A phenylalanine on a strand of the target, a PrcB family protease complex subunit from Thermaceae, sits where a helix and a strand of an 83-residue minibinder meet. Everything said here about structure and binding comes from computational predictions, with nothing measured.

Target sequence: PRRKPGPNPPAFLTWPPAPSVDFRTRSVAAFFWGLKPTGGYGLEVVGITYAGGTARVILNLQSPRPGAIVTQALTSPYVILELERVSRVVFTEPSGRVLAEARE

Starting binder: QPKKIRQGPGTEKETEELMVNLLMLALDAPKAKTSNFSKKERKIFKEALAEAKKFREEGKISPKLEKLLKEMQKVPGFFFFFR

This is the structural model for those sequences.
């Protein structure tokens, strides 16, 4: 396979920033809200707390107000975070509702 | 101290590209984990990893990988955790 590689992959398929993370002391978490029919949706990280090897990432989920002018394009709101090294990550809303949870 | 590496509303293509890059990272980095996937969603993730490995080895995004990436985008709260 390597003797005669195919065409170079498109540049957008490389992610140089990820190799710069020192996983001895850091963790990375990426959250994707899901496919939305328009623009105007967003995520806001309102807080991150650490306790007992767990990072709790508090997200405010933002939807467009009725009548808002939004782009008519599909979107997938996301956030990618570099965290202190943890064994568990939990994404919640400010109310405490669990959106997503991961363990090592 | 936490940092936002990247954030945005994400066009469908941008999100697919990000997911391919995260899958590639998962092949070579600390294990990716999740506890909220259904059995079907875990299967989708495992198949996507296998297709990403083929892409890395062969240099071509397969129709199967394209389909899996679209399925992954629809999963509410789909996430990657690298330790």

That phenylalanine is target F32. The binder's second strand pairs with the target's backbone from V28 to W33, its first strand pairs around target Y78 and I80, and its first helix lies against target F32 and Y78. All mutations below are in the binder. Each design is made from, and compared with, the best design so far.

Design 1 combines T11I, E17R and F78Y. Binder T11, in a loop, grazes target L74, helix residue E17 rests on target F12, and strand residue F78 pairs with the backbone of target F32. What do these mutations do to the predicted strength of the complex?

Result: They weaken it, so the starting design stays. Binder R17 moves to target W15 and Y78 leans on target F32, while nearby backbone hydrogen bonds to target F32 and L35 disappear. This design alone cannot apportion the blame.

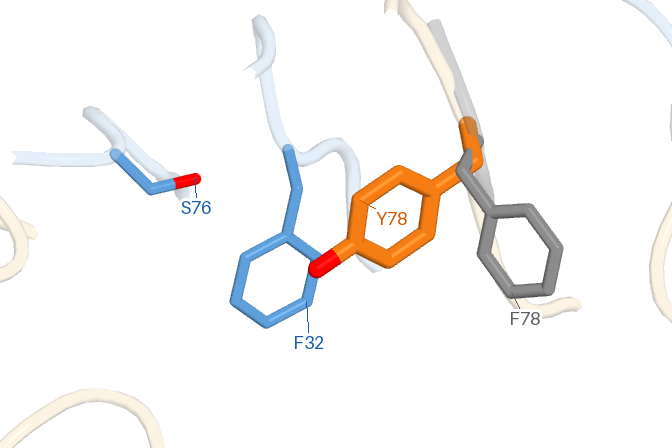
F78Y beside target F32 and S76, with the old side chain gray, the new one orange and target residues blue. These views use one predicted model apiece and draw its polar contacts as dashes; some don't hold up in repeat predictions, and the text doesn't count them.

Design 2 carries F82L. Binder F82 ends the second strand, lying against target F23 and V28 and pairing with the latter's backbone. Would this variant be a stronger or a weaker predicted binder?

Result: Far stronger, it seems, and F82L is carried forward. Leucine keeps the same partners, so the contacts do not explain the size of the gain. A smaller hydrophobic side chain may simply fit this patch with less crowding.

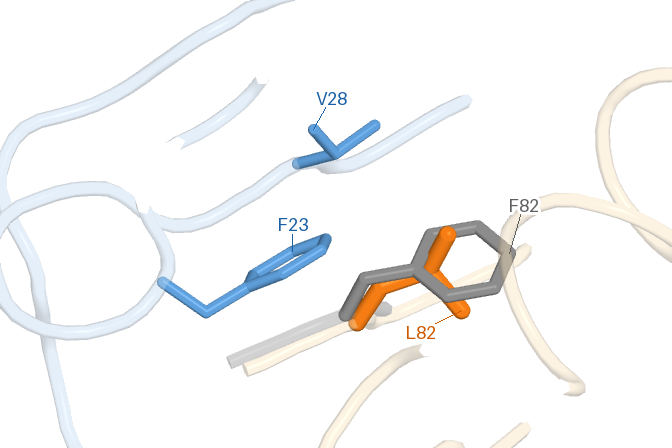
F82L with target F23 and V28.

Design 3 combines L22I, S35M and F80R. Binder L22, in the first helix, and F80, in the second strand, both cover target A30 and F32, while loop residue S35 skims target E101. True or false: these mutations would boost predicted affinity.

Result: False; computed affinity falls sharply, and the mutations are dropped. Binder M35 reaches target A102 through E104, but I22 leaves target A30, and R80 turns toward target A102. Replacing a ring with a charge over a hydrophobic patch is a plausible cause, though not isolated.

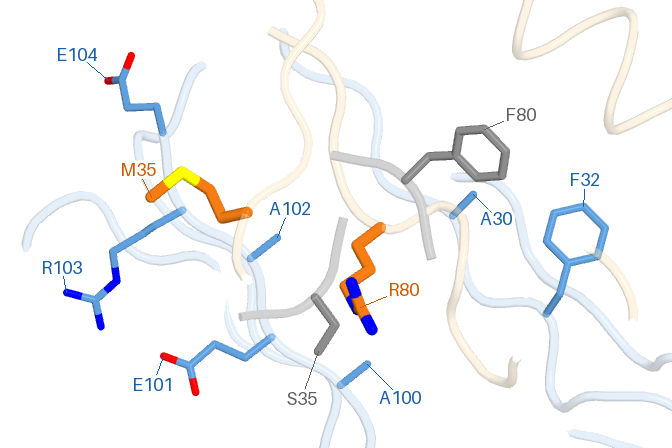
F80R and S35M with target A30, F32 and A100 through E104.

Design 4 combines P9K, N21I and N36G. Binder loop residues P9 and N36 make backbone hydrogen bonds with target S76 and E101 respectively, and helix residue N21 brushes target F12. What happens to predicted binding?

Result: It likely stays put, and nothing is kept. Binder K9 finds target Y41 and I21 meets target L13, but both loop backbone bonds go. Gains and losses may cancel.

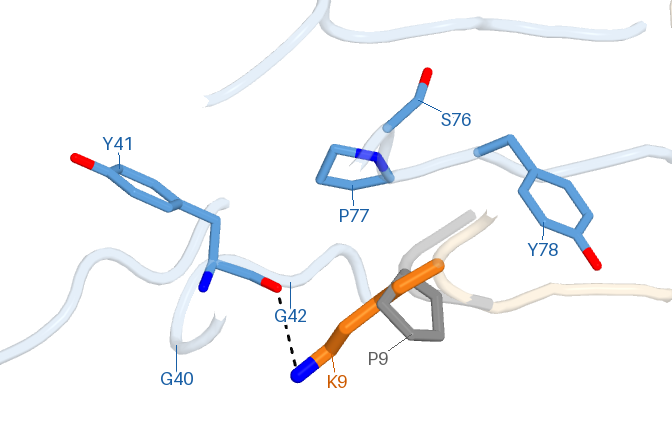
P9K near target Y41, S76 and Y78.

Design 5 carries F78Y alone, at a strand position that pairs with the backbone of target F32. Relative to the best design so far, would it be expected to raise or lower binding?

Result: Lower it, by the prediction, so binder F78 stays. The backbone pairing survives, and the contacts offer no clear cause. The added hydroxyl may be costly to accommodate, which would also fit design 1.

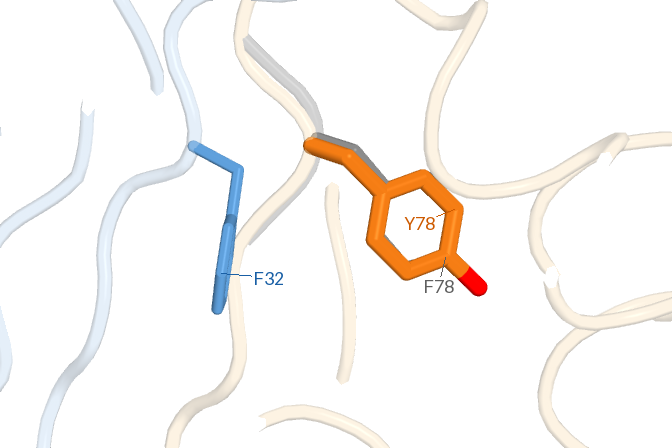
F78Y beside target F32.

Design 6 carries R83N. The binder's terminal arginine touches target S87 and bonds to the backbone of target V86, but lies near the positive charge of target R85. Is the mutation predicted to harm or help the complex?

Result: It helps in the model, and R83N joins F82L. Asparagine keeps the backbone contact and adds hydrogen bonds to target S27 and E104. A short, neutral amide probably relieves repulsion while suiting these polar neighbours.

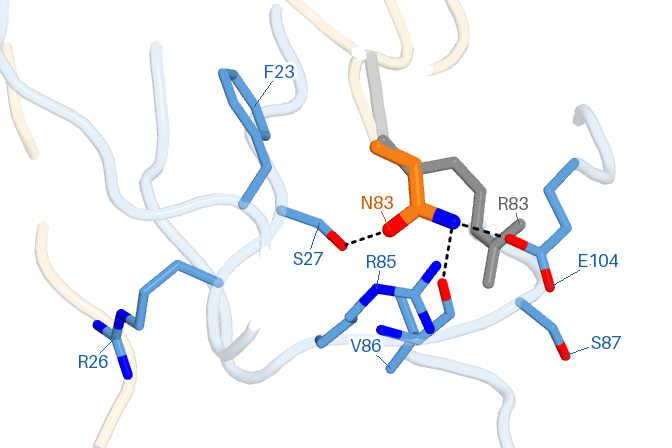
R83N among target S27, R85, V86 and E104.

Design 7 combines three loop mutations, S35E, F37K and I61P. Binder S35 hardly reaches target E101, F37 rests on target A100, and I61 has no lasting contact. What do they do to the modelled strength of the complex?

Result: Nothing notable, and they are set aside. Binder E35 takes over at target A100 as K37 lets go, and P61 meets target P10 and F12. New contacts need not improve a prediction.

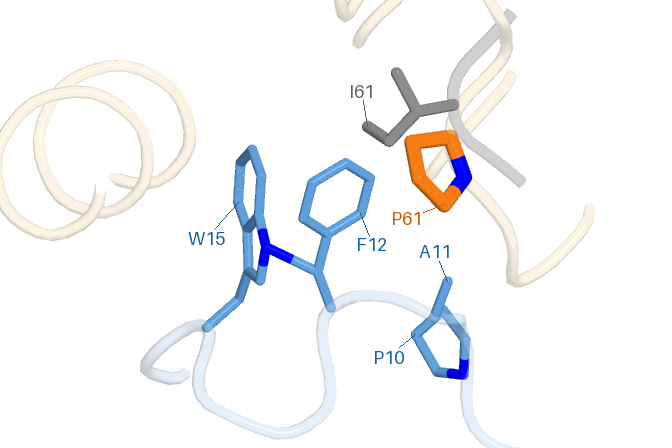
I61P near target P10, F12 and W15.

Design 8 combines G10L, N36D and F80Y. Binder loop residues G10 and N36 bond to the backbones of target S76 and E101 respectively, and F80 covers target A30 and F32. Would this be a stronger or a weaker candidate in the prediction?

Result: Neither; it seems equivalent and is not adopted. Binder L10 touches target Y78, while D36 gains a salt bridge to target R103 but sits near the like charge of target E101. Binder Y80 keeps the old ring's contacts, suggesting that another aromatic is tolerated here.

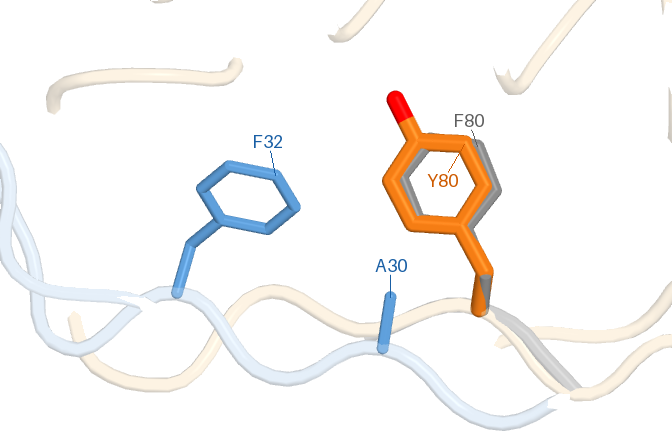
F80Y with target A30 and F32.

Design 9 combines V75L, G77F and L82H. Binder loop residue V75 grazes target F32 and G34, strand residue G77 pairs with target F32 and W33, and L82 nestles against target F23 and V28. True or false: these mutations would raise computed affinity.

Result: False; predicted affinity goes down, and none is kept. The binder shifts on the target, its second strand loses backbone bonds, and H82 leaves the hydrophobic patch for target E104. Bulk at position 77 or polarity at 82 could be responsible.

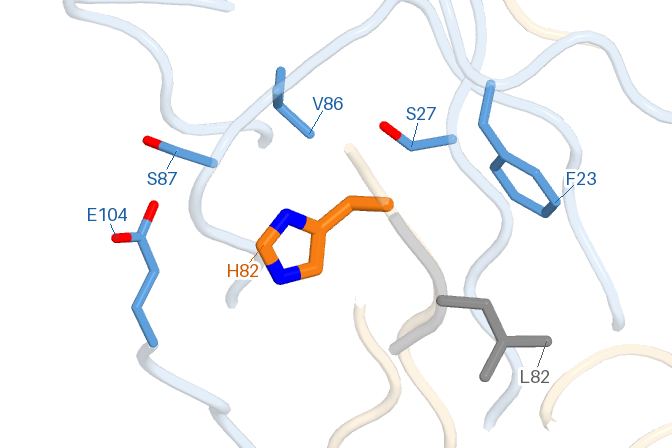
L82H with target F23, S27 and E104, the old binder laid onto the new pose.

Design 10 carries F81H. Binder F81, in the second strand, spans target V86 through V89 and A102 through E104. What happens to modelled binding?

Result: It likely goes down, so binder F81 remains. Histidine bonds to the backbone of target V86 and holds that stretch, but loses the other. The larger, more hydrophobic ring probably bridges the two better.

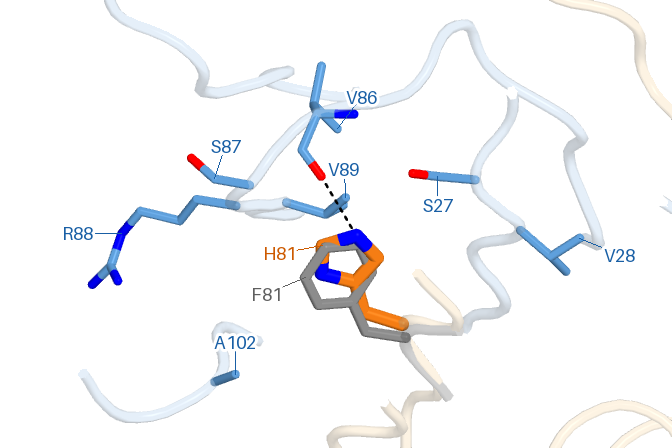
F81H among target V86 through V89 and A102.

Design 11 carries G77I. Binder G77 begins the second strand, bonded to the backbones of target F32 and W33. Would the mutation be expected to raise or lower binding?

Result: Lower it, most likely, and the glycine stays. The modelled binder shifts, I77 pairs only with target F32, and binder L18 and L22 come off target I80. Together with design 9, this suggests little room for a bulky side chain here.

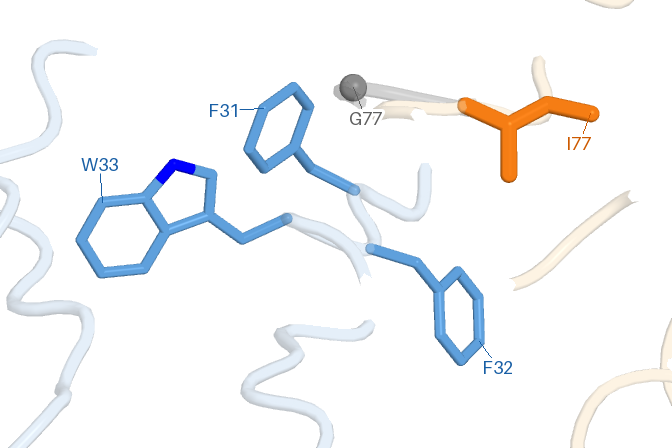
G77I beside target F31, F32 and W33.

Design 12 combines K3V, K33S and F79H. Binder loop residues K3 and K33 bond to the backbones of target E82 and R103 respectively, and strand residue F79 touches target V89, F91 and A100 through A102. Is the set harmful or helpful to the predicted complex?

Result: Helpful, and all three are carried forward. Binder V3 settles against target I48 and L83, S33 keeps its hydrogen bond, and H79 retains only target A100. Valine's hydrophobic contacts may contribute, as may removing a positive charge near target R103, but no single mutation can be credited.

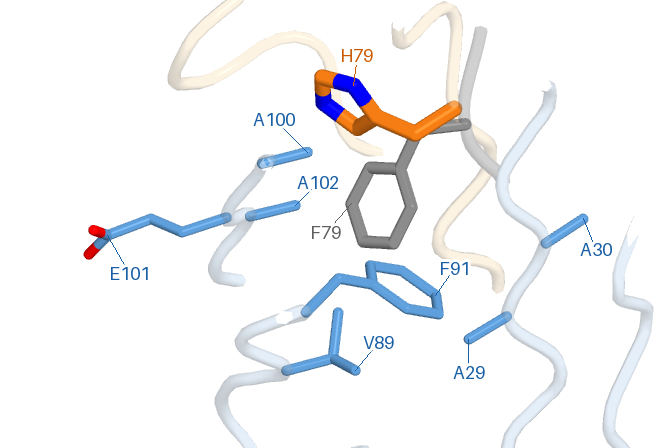
F79H near target V89, F91 and A100.

Design 13 combines R6K, M19V and F81M. Binder R6, in the first strand, hydrogen-bonds to target Y78, helix residue M19 touches target F32, and F81 bridges the stretches around target V89 and A102. What do the mutations do to the computed strength of the complex?

Result: They weaken it and are discarded. Binder V19 still touches target F32, but K6 lacks the bond to target Y78, and M81 misses target V86 and E104. Losing the phenyl ring is a reasonable suspect given design 10, though the others may contribute.

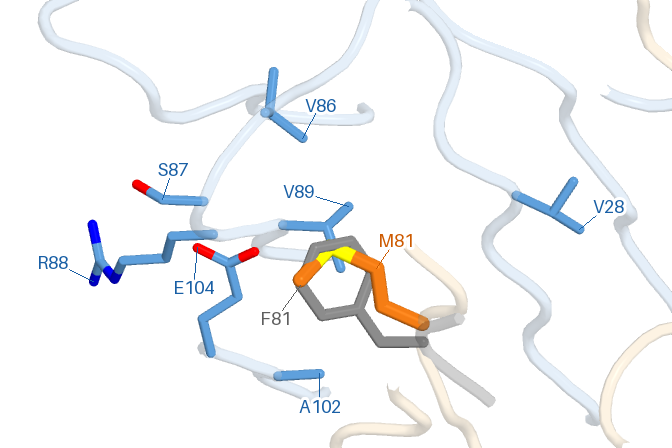
F81M among target V86, V89, A102 and E104.

Design 14 carries Q7A. Binder Q7, in the first strand, lies against target E44 and V79 and bonds to the backbone of target V45. Would the variant be predicted to bind more strongly or more weakly?

Result: Neither; it seems equivalent, and binder Q7 stays. Alanine touches only target V79, so the glutamine's other contacts appear to add little.

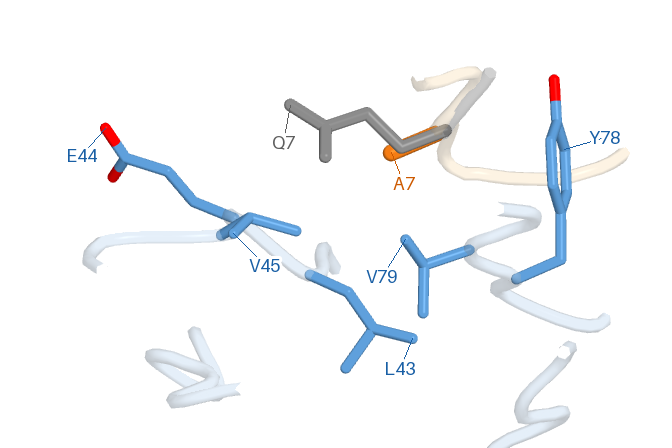
Q7A with target E44, V45 and V79.

Design 15 carries L18W. Binder L18, in the first helix, sits against target Y78 and I80. True or false: the mutation would boost predicted affinity.

Result: False; it stays level, and the leucine is retained. Tryptophan has the same partners, while binder R6 loses its hold on target Y78. The site seems to accept extra bulk without rewarding it.

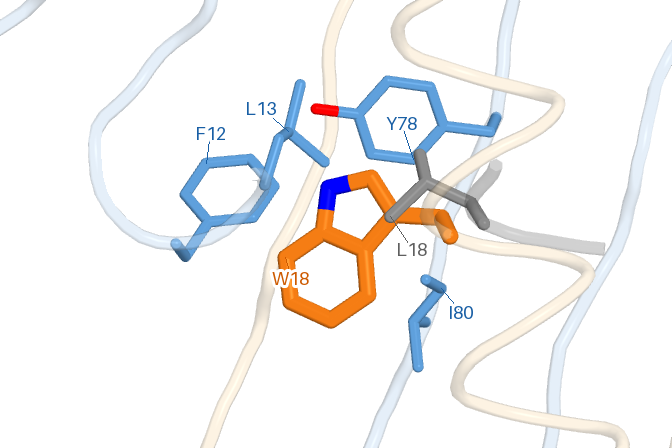
L18W near target F12, Y78 and I80.

Design 16 combines V3E, E14Q and L18F. Binder V3 touches target I48 and L83, helix residue E14 hydrogen-bonds to target Y78, and L18 rests on target Y78 and I80. What happens to computed binding?

Result: It likely holds steady, and the best design so far stands. Binder E3 keeps its neighbours and bonds to target Y50, F18 adds target W15, and Q14 leaves target Y78. These exchanges may offset one another.

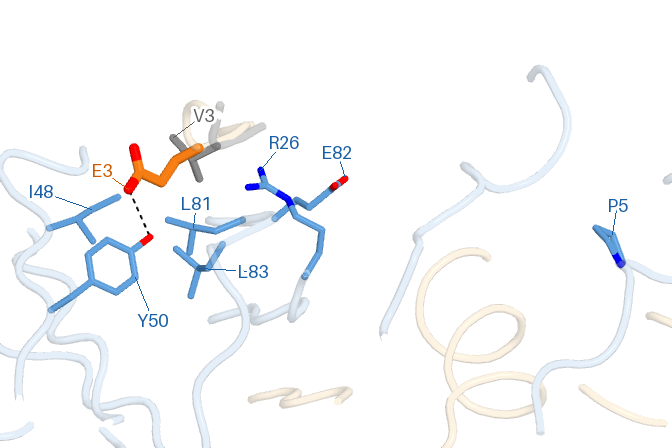
V3E with target I48, Y50 and L83.

Design 17 carries E14R, reversing the charge of a helix residue that leans on and bonds to target Y78. Would this be expected to raise or lower binding?

Result: Neither; predicted binding is about unchanged, and binder E14 stays. The new arginine scarcely reaches target Y78, and binder R6 also loses that contact. Side-chain hydrogen bonds to this tyrosine therefore look dispensable.

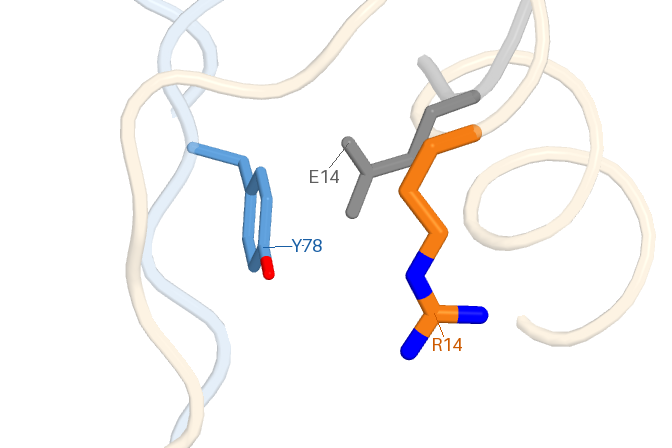
E14R beside target Y78.

Design 18 carries S35T. Binder S35, in a loop, bonds to the backbone of target R103. Is the mutation harmful or helpful to the modelled complex?

Result: Neither; it is roughly neutral and is not kept. Threonine preserves the bond, presumably through its hydroxyl, and its added packing against target R103 brings no evident benefit.

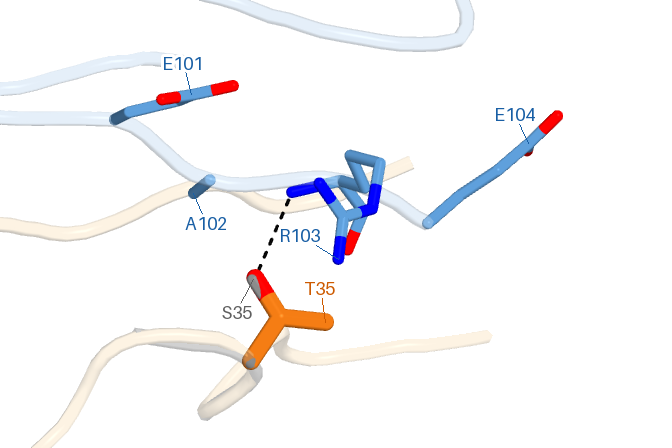
S35T with target E101 through E104.

The best design overall is design 12, which carries K3V, K33S, F79H, F82L and R83N and is predicted to bind far better than the start.

Final sequence: QPVKIRQGPGTEKETEELMVNLLMLALDAPKASTSNFSKKERKIFKEALAEAKKFREEGKISPKLEKLLKEMQKVPGFHFFLN

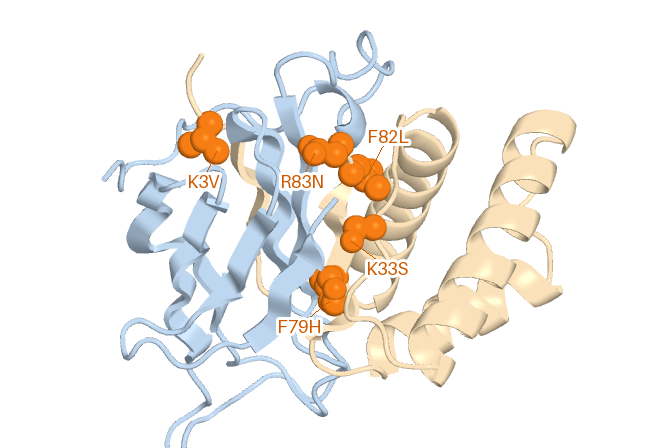
The whole final complex, target pale blue and binder pale orange, with side chains that differ from the start as orange spheres.

The predictions favor a binder that pairs its strands with the target's backbone and lays hydrophobic helix residues across target F32, Y78 and I80. The second strand appears the most selective. There they favor glycine at binder position 77, phenylalanine at 78 and 81, and leucine at 82 against target F23 and V28, followed by a neutral asparagine at 83 near target R85. An aromatic at 80, covering target A30 and F32, also looks preferable, although that evidence comes from combined mutations. Binder V3, S33 and H79 are supported only as a group, while positions 7, 14, 18 and 35 each tolerate a substitution.

The predictions argue against bulk at binder position 77, tyrosine at 78, histidine at 81, phenylalanine at 82 and arginine at 83. Less certainly, they also disfavor arginine at 80, methionine at 81 and histidine at 82, each of which gives up hydrophobic contact with the target.